The target is the FAD assembly factor SdhE from unclassified Gammaproteobacteria.

Target sequence: MEEVSETRSQTELNRLRWRSRRGMAELDVLFVPFFEEAFDALNAEMKEVYARMLDEEDPELWSWFSEQSAPNDPQYRSLVSLMLSRVRPNDS

Starting minibinder: SESREEKFLRYYRFARRIFSSRIKEILEYVREFEEENEDEEAVEEVIEEARAEIRELRRQFKRFLEFLFRLYSEGADSEELEFFERILREQ

Co-folded model of the target and the binder:
């Protein structure tokens, strides 16, 4: 029996990778490197939040990342904040 | 560790590759369509559609660069701002 809680299948990872490419190219700059560099280190809860966030519409996503609006869902707020923190300049 | 300028350049260059790659894909599609089709009116329609898509991509790239500059200009000293502005001027 496969260990369901330890790893995602390669098929699931490929689907997430594909879905991380967005219609709006601006979002590719945010989502693609995050998926490749940071997704694997997320805990299981945040991995599920990322997967769900990919179902949101591009204009809504861009409004969150460009800080024109904030998501109502606290998990989305946390994930958007984390993704932006990787793009922002370092403090020191 | 990565400096402010190095990180800005990394995201700028990555964005430039993303947008350039999308433009390249559009141009390749147009080229292939022209090679496979003799209907001049259909080819002209595809070219005009491609031009509209490329204009939108350039607008999106500019919007992303404005966003990136806004993130990096906060708290930047004058030397850093000059560096970022020089990079953006080259567009």
């Amino acid at each position: 029996m496969e260990e369901v809680s330890e790893t995602r299948s390669q098929t699931e990872l490929n689907r997430l990778r594909w879905r991380s490419r967005r219609g709006m190219a601006e979002l590719d700059v945010l989502f693609v490197p995050f998926f490749e560099e940071a997704f694997d280190a997320l805990n299981a809860e945040m991995k599920e939040v990322y997967a769900r966030m990919l179902d949101e519409e591009d204009p809504e996503l861009w409004s969150w990342f460009s800080e024109q609006s904030a998501p109502n869902d606290p998990q989305y707020r946390s994930l958007v904040s984390l993704m932006l923190s990787r793009v922002r300049p370092n403090d020191s | 560790s990565e400096s402010r300028e190095e990180k800005f350049l990394r995201y700028y260059r990555f964005a430039r590759r993303i947008f350039s790659s999308r433009i390249k894909e559009i141009l390749e599609y147009v080229r292939e369509f022209e090679e496979e089709n003799e209907d001049e009116e259909a080819v002209e329609e595809v070219i005009e559609e491609a031009r509209a898509e490329i204009r939108e991509l350039r607008r999106q790239f500019k919007r992303f660069l404005e966003f990136l500059f806004r993130l990096y200009s906060e708290g930047a000293d004058s030397e850093e701002l000059e560096f970022f502005e020089r990079i953006l001027r080259e567009q």

Every structure, gain, loss and tie described here is a computational estimate rather than a measurement.

## Candidate 1: L68Y

Set against the starting design, our first incumbent, L68Y is predicted to bind less well. Leucine and tyrosine at this helix 2 position both merely graze target V87, so the extra bulk buys little. Among the changes elsewhere, binder R70 loses its salt bridge to target E67, which may contribute.

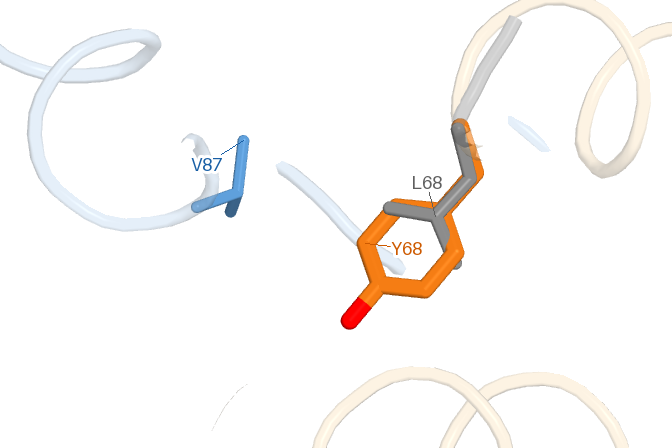
L68Y beside target V87, with the old side chain gray, the new one orange and the target residue blue. In every panel, a dashed line is a polar contact in that particular model; the text goes by what most predictions agree on, which may be fewer bonds.

## Candidate 2: F19M

If the binder takes on F19M, its predicted engagement is preserved. Methionine gives up the helix 1 ring's contacts with target A25 and E26, while binder Q60 picks up A25, perhaps compensating. A tie leaves the incumbent in place.

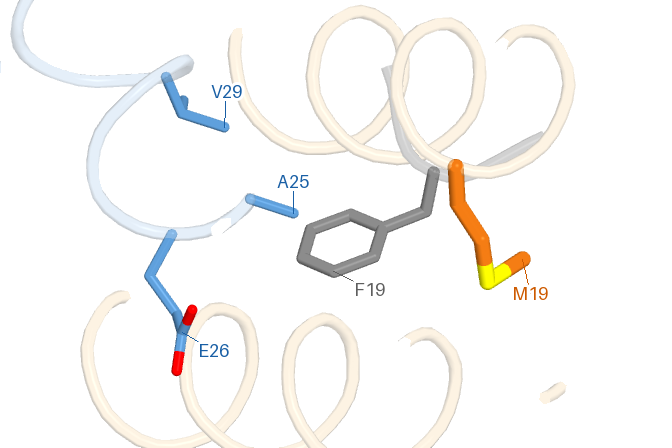
F19M with target A25, E26 and V29.

## Candidate 3: Y11W

It would seem that Y11W leaves modelled affinity higher. On helix 1, tyrosine rests against target V87 and hydrogen-bonds to the backbone of target R86. Tryptophan keeps both interactions and also reaches target V29 and P33, so its larger ring probably buries more of this nonpolar patch. This becomes the incumbent.

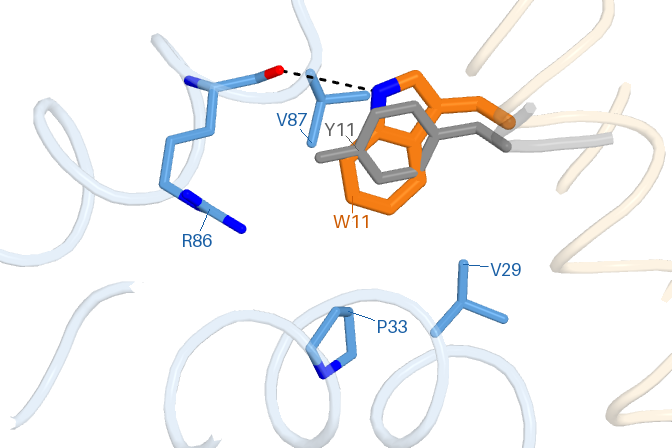
Y11W with target V29, P33, R86 and V87.

## Candidate 4: I18V

The computed binding outcome for I18V, compared with the incumbent, is a wash. Both side chains meet target V29 from helix 1, suggesting that isoleucine's extra carbon is dispensable. The edit is not kept here.

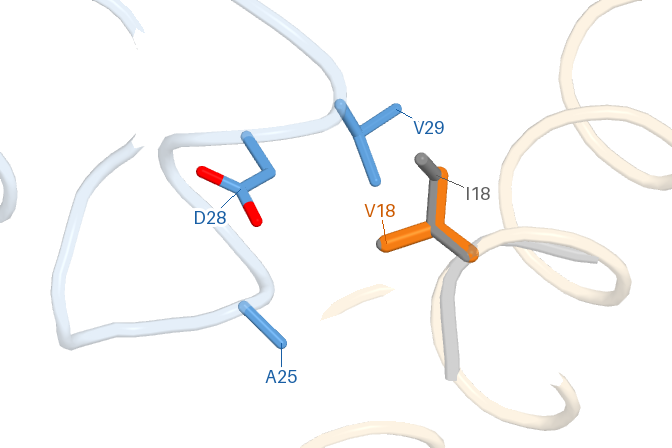
I18V with target A25, D28 and V29.

## Candidate 5: Y72M

Y72M is expected to leave the binder about as potent as the incumbent. Methionine still lies against target R88 and P89 from helix 2, but loses tyrosine's hydrogen bond to the target V87 backbone. A new salt bridge between binder E74 and target R88 may offset that. The binder keeps Y72.

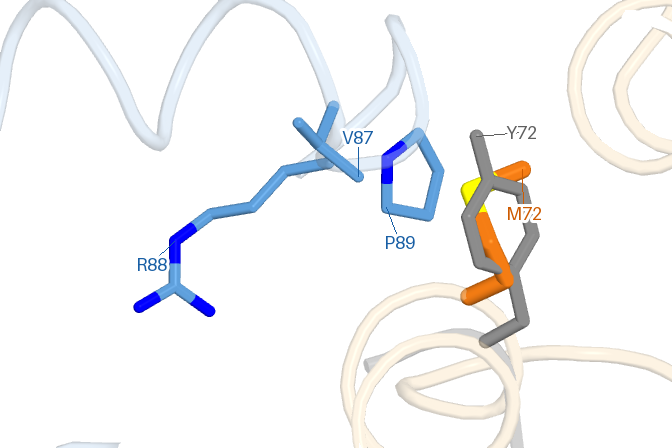
Y72M with target V87, R88 and P89.

## Candidate 6: E2F/F14K/R63N/L68A

Against the incumbent, E2F/F14K/R63N/L68A shows inferior predicted binding. Binder K14 trades contact with target V29 for a salt bridge to target E37, while binder N63 replaces a salt bridge to target E26 with a hydrogen bond and packing. Binder A68 loses a marginal contact with target V87, and loop position 2 still only skims target N90. No single edit can be blamed, and all are dropped.

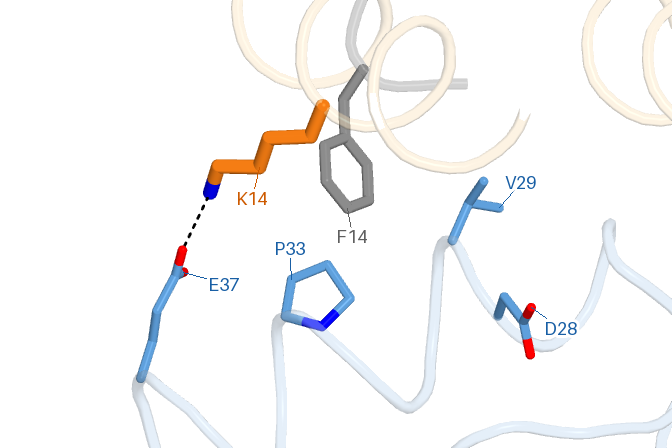
F14K with target D28, V29, P33 and E37.

## Candidate 7: Y12V/I18V/R55E/Q60R

With Y12V/I18V/R55E/Q60R, the binder's engagement is predicted to be enhanced. On helix 2, R60 keeps glutamine's contact with target E26 and adds a salt bridge to it, as binder R63 loses its own. Binder V18 touches target A25 as well as V29, while positions 12 and 55 have no lasting target contact before or after.

The new charge pairing is a plausible cause, especially since I18V alone ties, but nothing isolates Q60R. All four edits pass into the new incumbent.

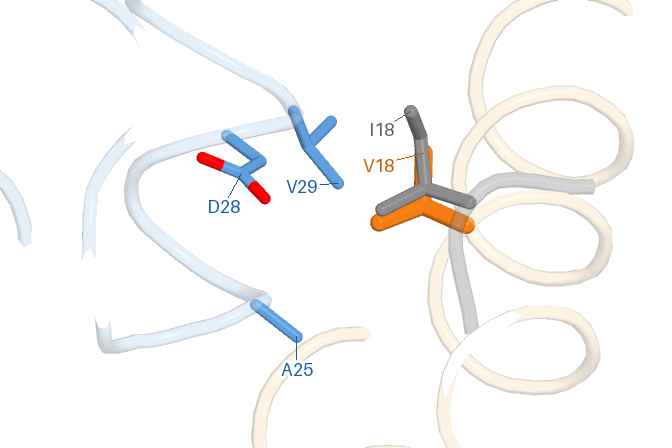
I18V with target A25, D28 and V29.

## Candidate 8: F14R

F14R appears to raise computed affinity. Phenylalanine on helix 1 covers target V29 and P33. Arginine releases V29, stays against P33 and forms a salt bridge with target E37. A long aliphatic stem with a charged tip probably suits this border between nonpolar and acidic surface, and the edit carries forward.

Lysine makes similar contacts in candidate 6, a reminder that a losing combination does not rule out the chemistry of each edit within it.

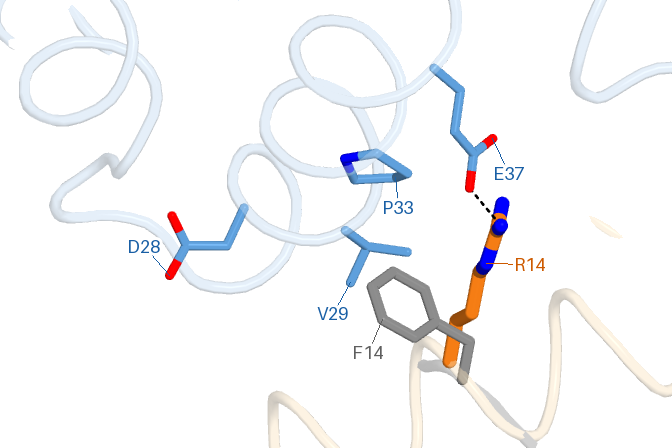
F14R with target D28, V29, P33 and E37.

## Candidate 9: L71F

For L71F, the predicted result against the incumbent is a draw. Leucine on helix 2 already sits against target V87 and R88, and phenylalanine extends that to target L84. The added contact brings no clear benefit, so leucine stays.

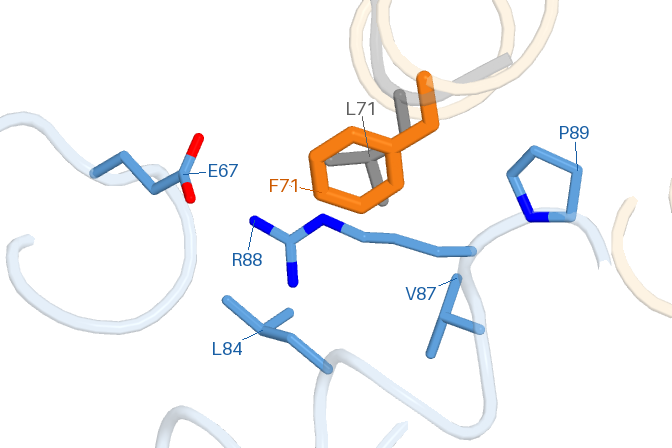
L71F with target E67, L84, V87, R88 and P89.

## Candidate 10: L71Y

As modelled, L71Y may leave the binder about as potent as the incumbent. Tyrosine retains the contacts with target V87 and R88 and hydrogen-bonds to target E67. However, binder F67 loses target W62 and F65, and binder R70 loses its hydrogen bond to the target S66 backbone. These changes may cancel, and the incumbent stands.

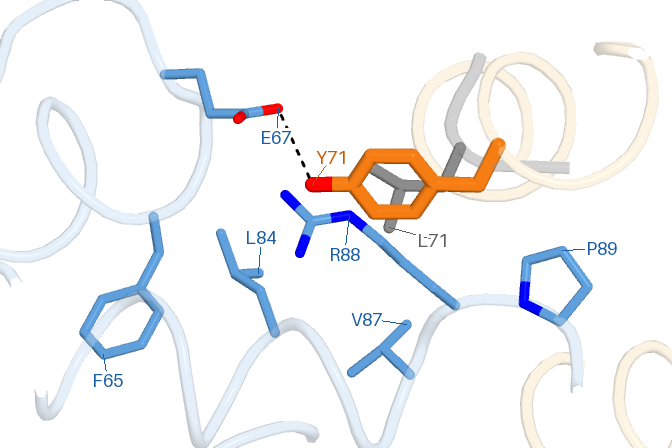
L71Y with target F65, E67, L84, V87, R88 and P89.

## Candidate 11: F67L

Put next to the incumbent, F67L comes out inferior in computed binding. The helix 2 phenylalanine spans target W62, F65 and S66, whereas leucine reaches only W62. Hydrophobicity alone seems insufficient here without the ring's breadth, and the edit is discarded.

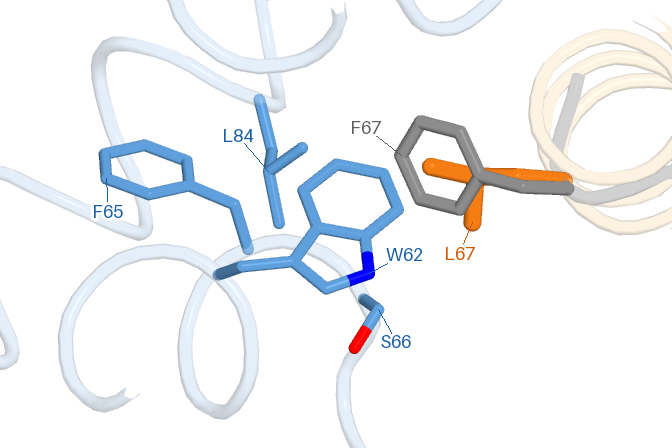
F67L with target W62, F65, S66 and L84.

## Candidate 12: W11D

If the binder takes on W11D, its engagement is expected to be severely impaired. Aspartate keeps none of tryptophan's contacts with target V29, P33 and V87. The binder also shifts on the target, and its K7 loses hydrogen bonds to the backbone of target R86 and R88. A short, charged side chain is probably a poor match for this nonpolar patch, and the binder keeps W11.

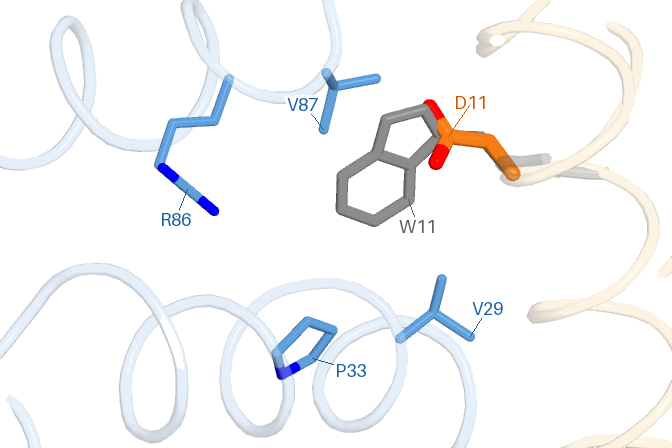
W11D with target V29, P33, R86 and V87.

## Candidate 13: V18A/F64L/R70Y/E74D

It would seem that V18A/F64L/R70Y/E74D leaves predicted affinity far lower. On helix 2, L64 holds target E26 and V29 but loses the ring's reach to L30 and W62. Binder Y70 gives up both the salt bridge to target E67 and the hydrogen bond to the target S66 backbone. Binder A18 only brushes target A25 and V29, and loop residue D74 loses a faint contact with target R88.

Thinner packing and lost polar interactions may add up, but their shares cannot be separated. None of these edits is kept.

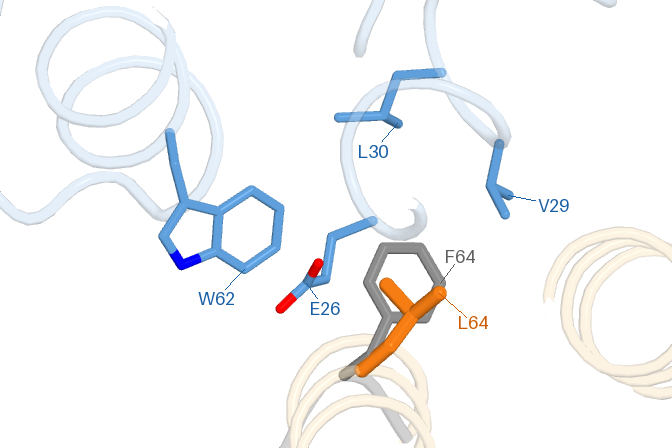
F64L with target E26, V29, L30 and W62.

## Candidate 14: W11E

The modelled binding outcome for W11E, relative to the incumbent, is a large loss. Glutamate reaches target V87 but leaves V29 and P33, while binder L71 and Y72 lose their own packing against V87. Binder R22 also ends up near the like-charged target R21. As with aspartate, replacing a broad ring with an acid is the likely problem, and the incumbent remains.

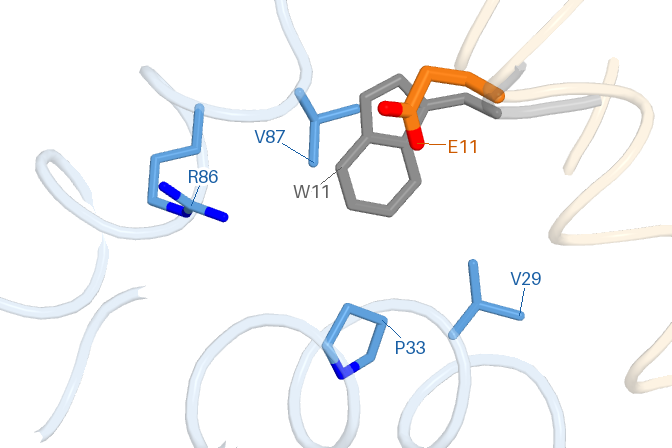
W11E with target V29, P33, R86 and V87.

## Candidate 15: Y72F

Y72F is predicted to leave binding potency about level with the incumbent's. Removing the hydroxyl removes the hydrogen bond to the target V87 backbone. The ring still rests on target V87 and P89, though no longer on R88. Together with Y72M, this suggests that the hydrogen bond is optional. The edit is not adopted.

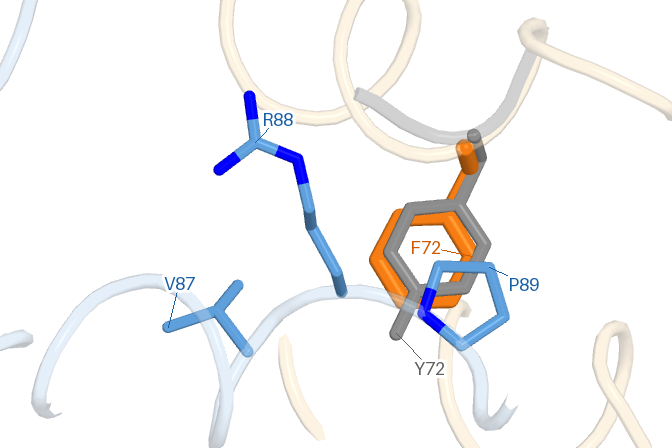
Y72F with target V87, R88 and P89.

## Candidate 16: W11F

Compared with the incumbent, W11F is computed to bind less well. Phenylalanine contacts target V87 but, like the original tyrosine, misses V29 and P33. The penalty is smaller than for either acid, which suggests that nonpolar character helps and tryptophan's size helps further. Tryptophan stays.

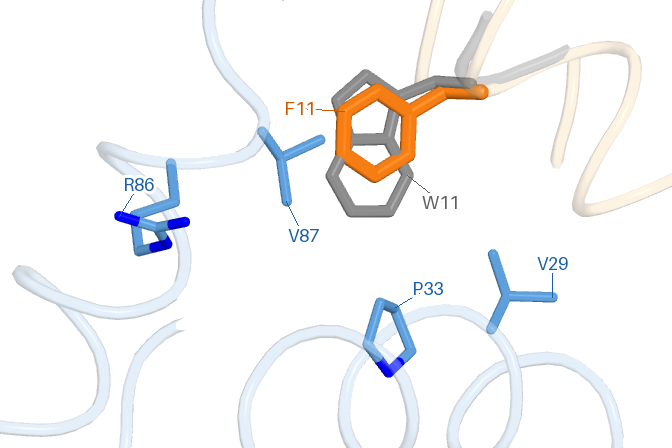
W11F with target V29, P33, R86 and V87.

## The resulting design

The best design overall carries Y11W/Y12V/F14R/I18V/R55E/Q60R. Its interface is modelled with confidence, and its predicted binding is far better than the starting design's.

Final sequence: SESREEKFLRWVRRARRVFSSRIKEILEYVREFEEENEDEEAVEEVIEEARAEIEELRRRFKRFLEFLFRLYSEGADSEELEFFERILREQ

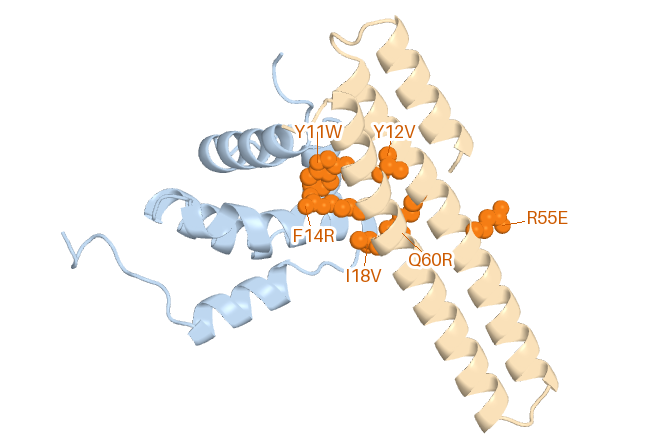
The whole final complex, with the target pale blue, the binder pale orange and side chains that differ from the start as orange spheres.

## What SdhE wants from a binder

The predictions favor large aromatic side chains over the target's nonpolar surface. The clearest case is tryptophan at binder position 11, spanning target V29, P33 and V87, followed by phenylalanine at 67 against target W62, F65 and S66. Binder F64 probably belongs with them, although it changes only within a group.

Around that core, they favor positive side chains facing the target's acids: binder R14 with target E37, R60 with E26, R70 with E67 and R22 with D28. Only R14 is supported by a single edit. The evidence for R60 and R70 comes from combinations, and binder R22 is never varied, nor is K7, which hydrogen-bonds to the target backbone at R86 and R88.

Other binder positions look more tolerant, accepting isoleucine or valine at 18, phenylalanine or methionine at 19, and several bulky, largely nonpolar residues at 71 and 72. The predictions argue against tyrosine at 68, shrinking the side chains at 11 or 67 and, most strongly, an acid at 11.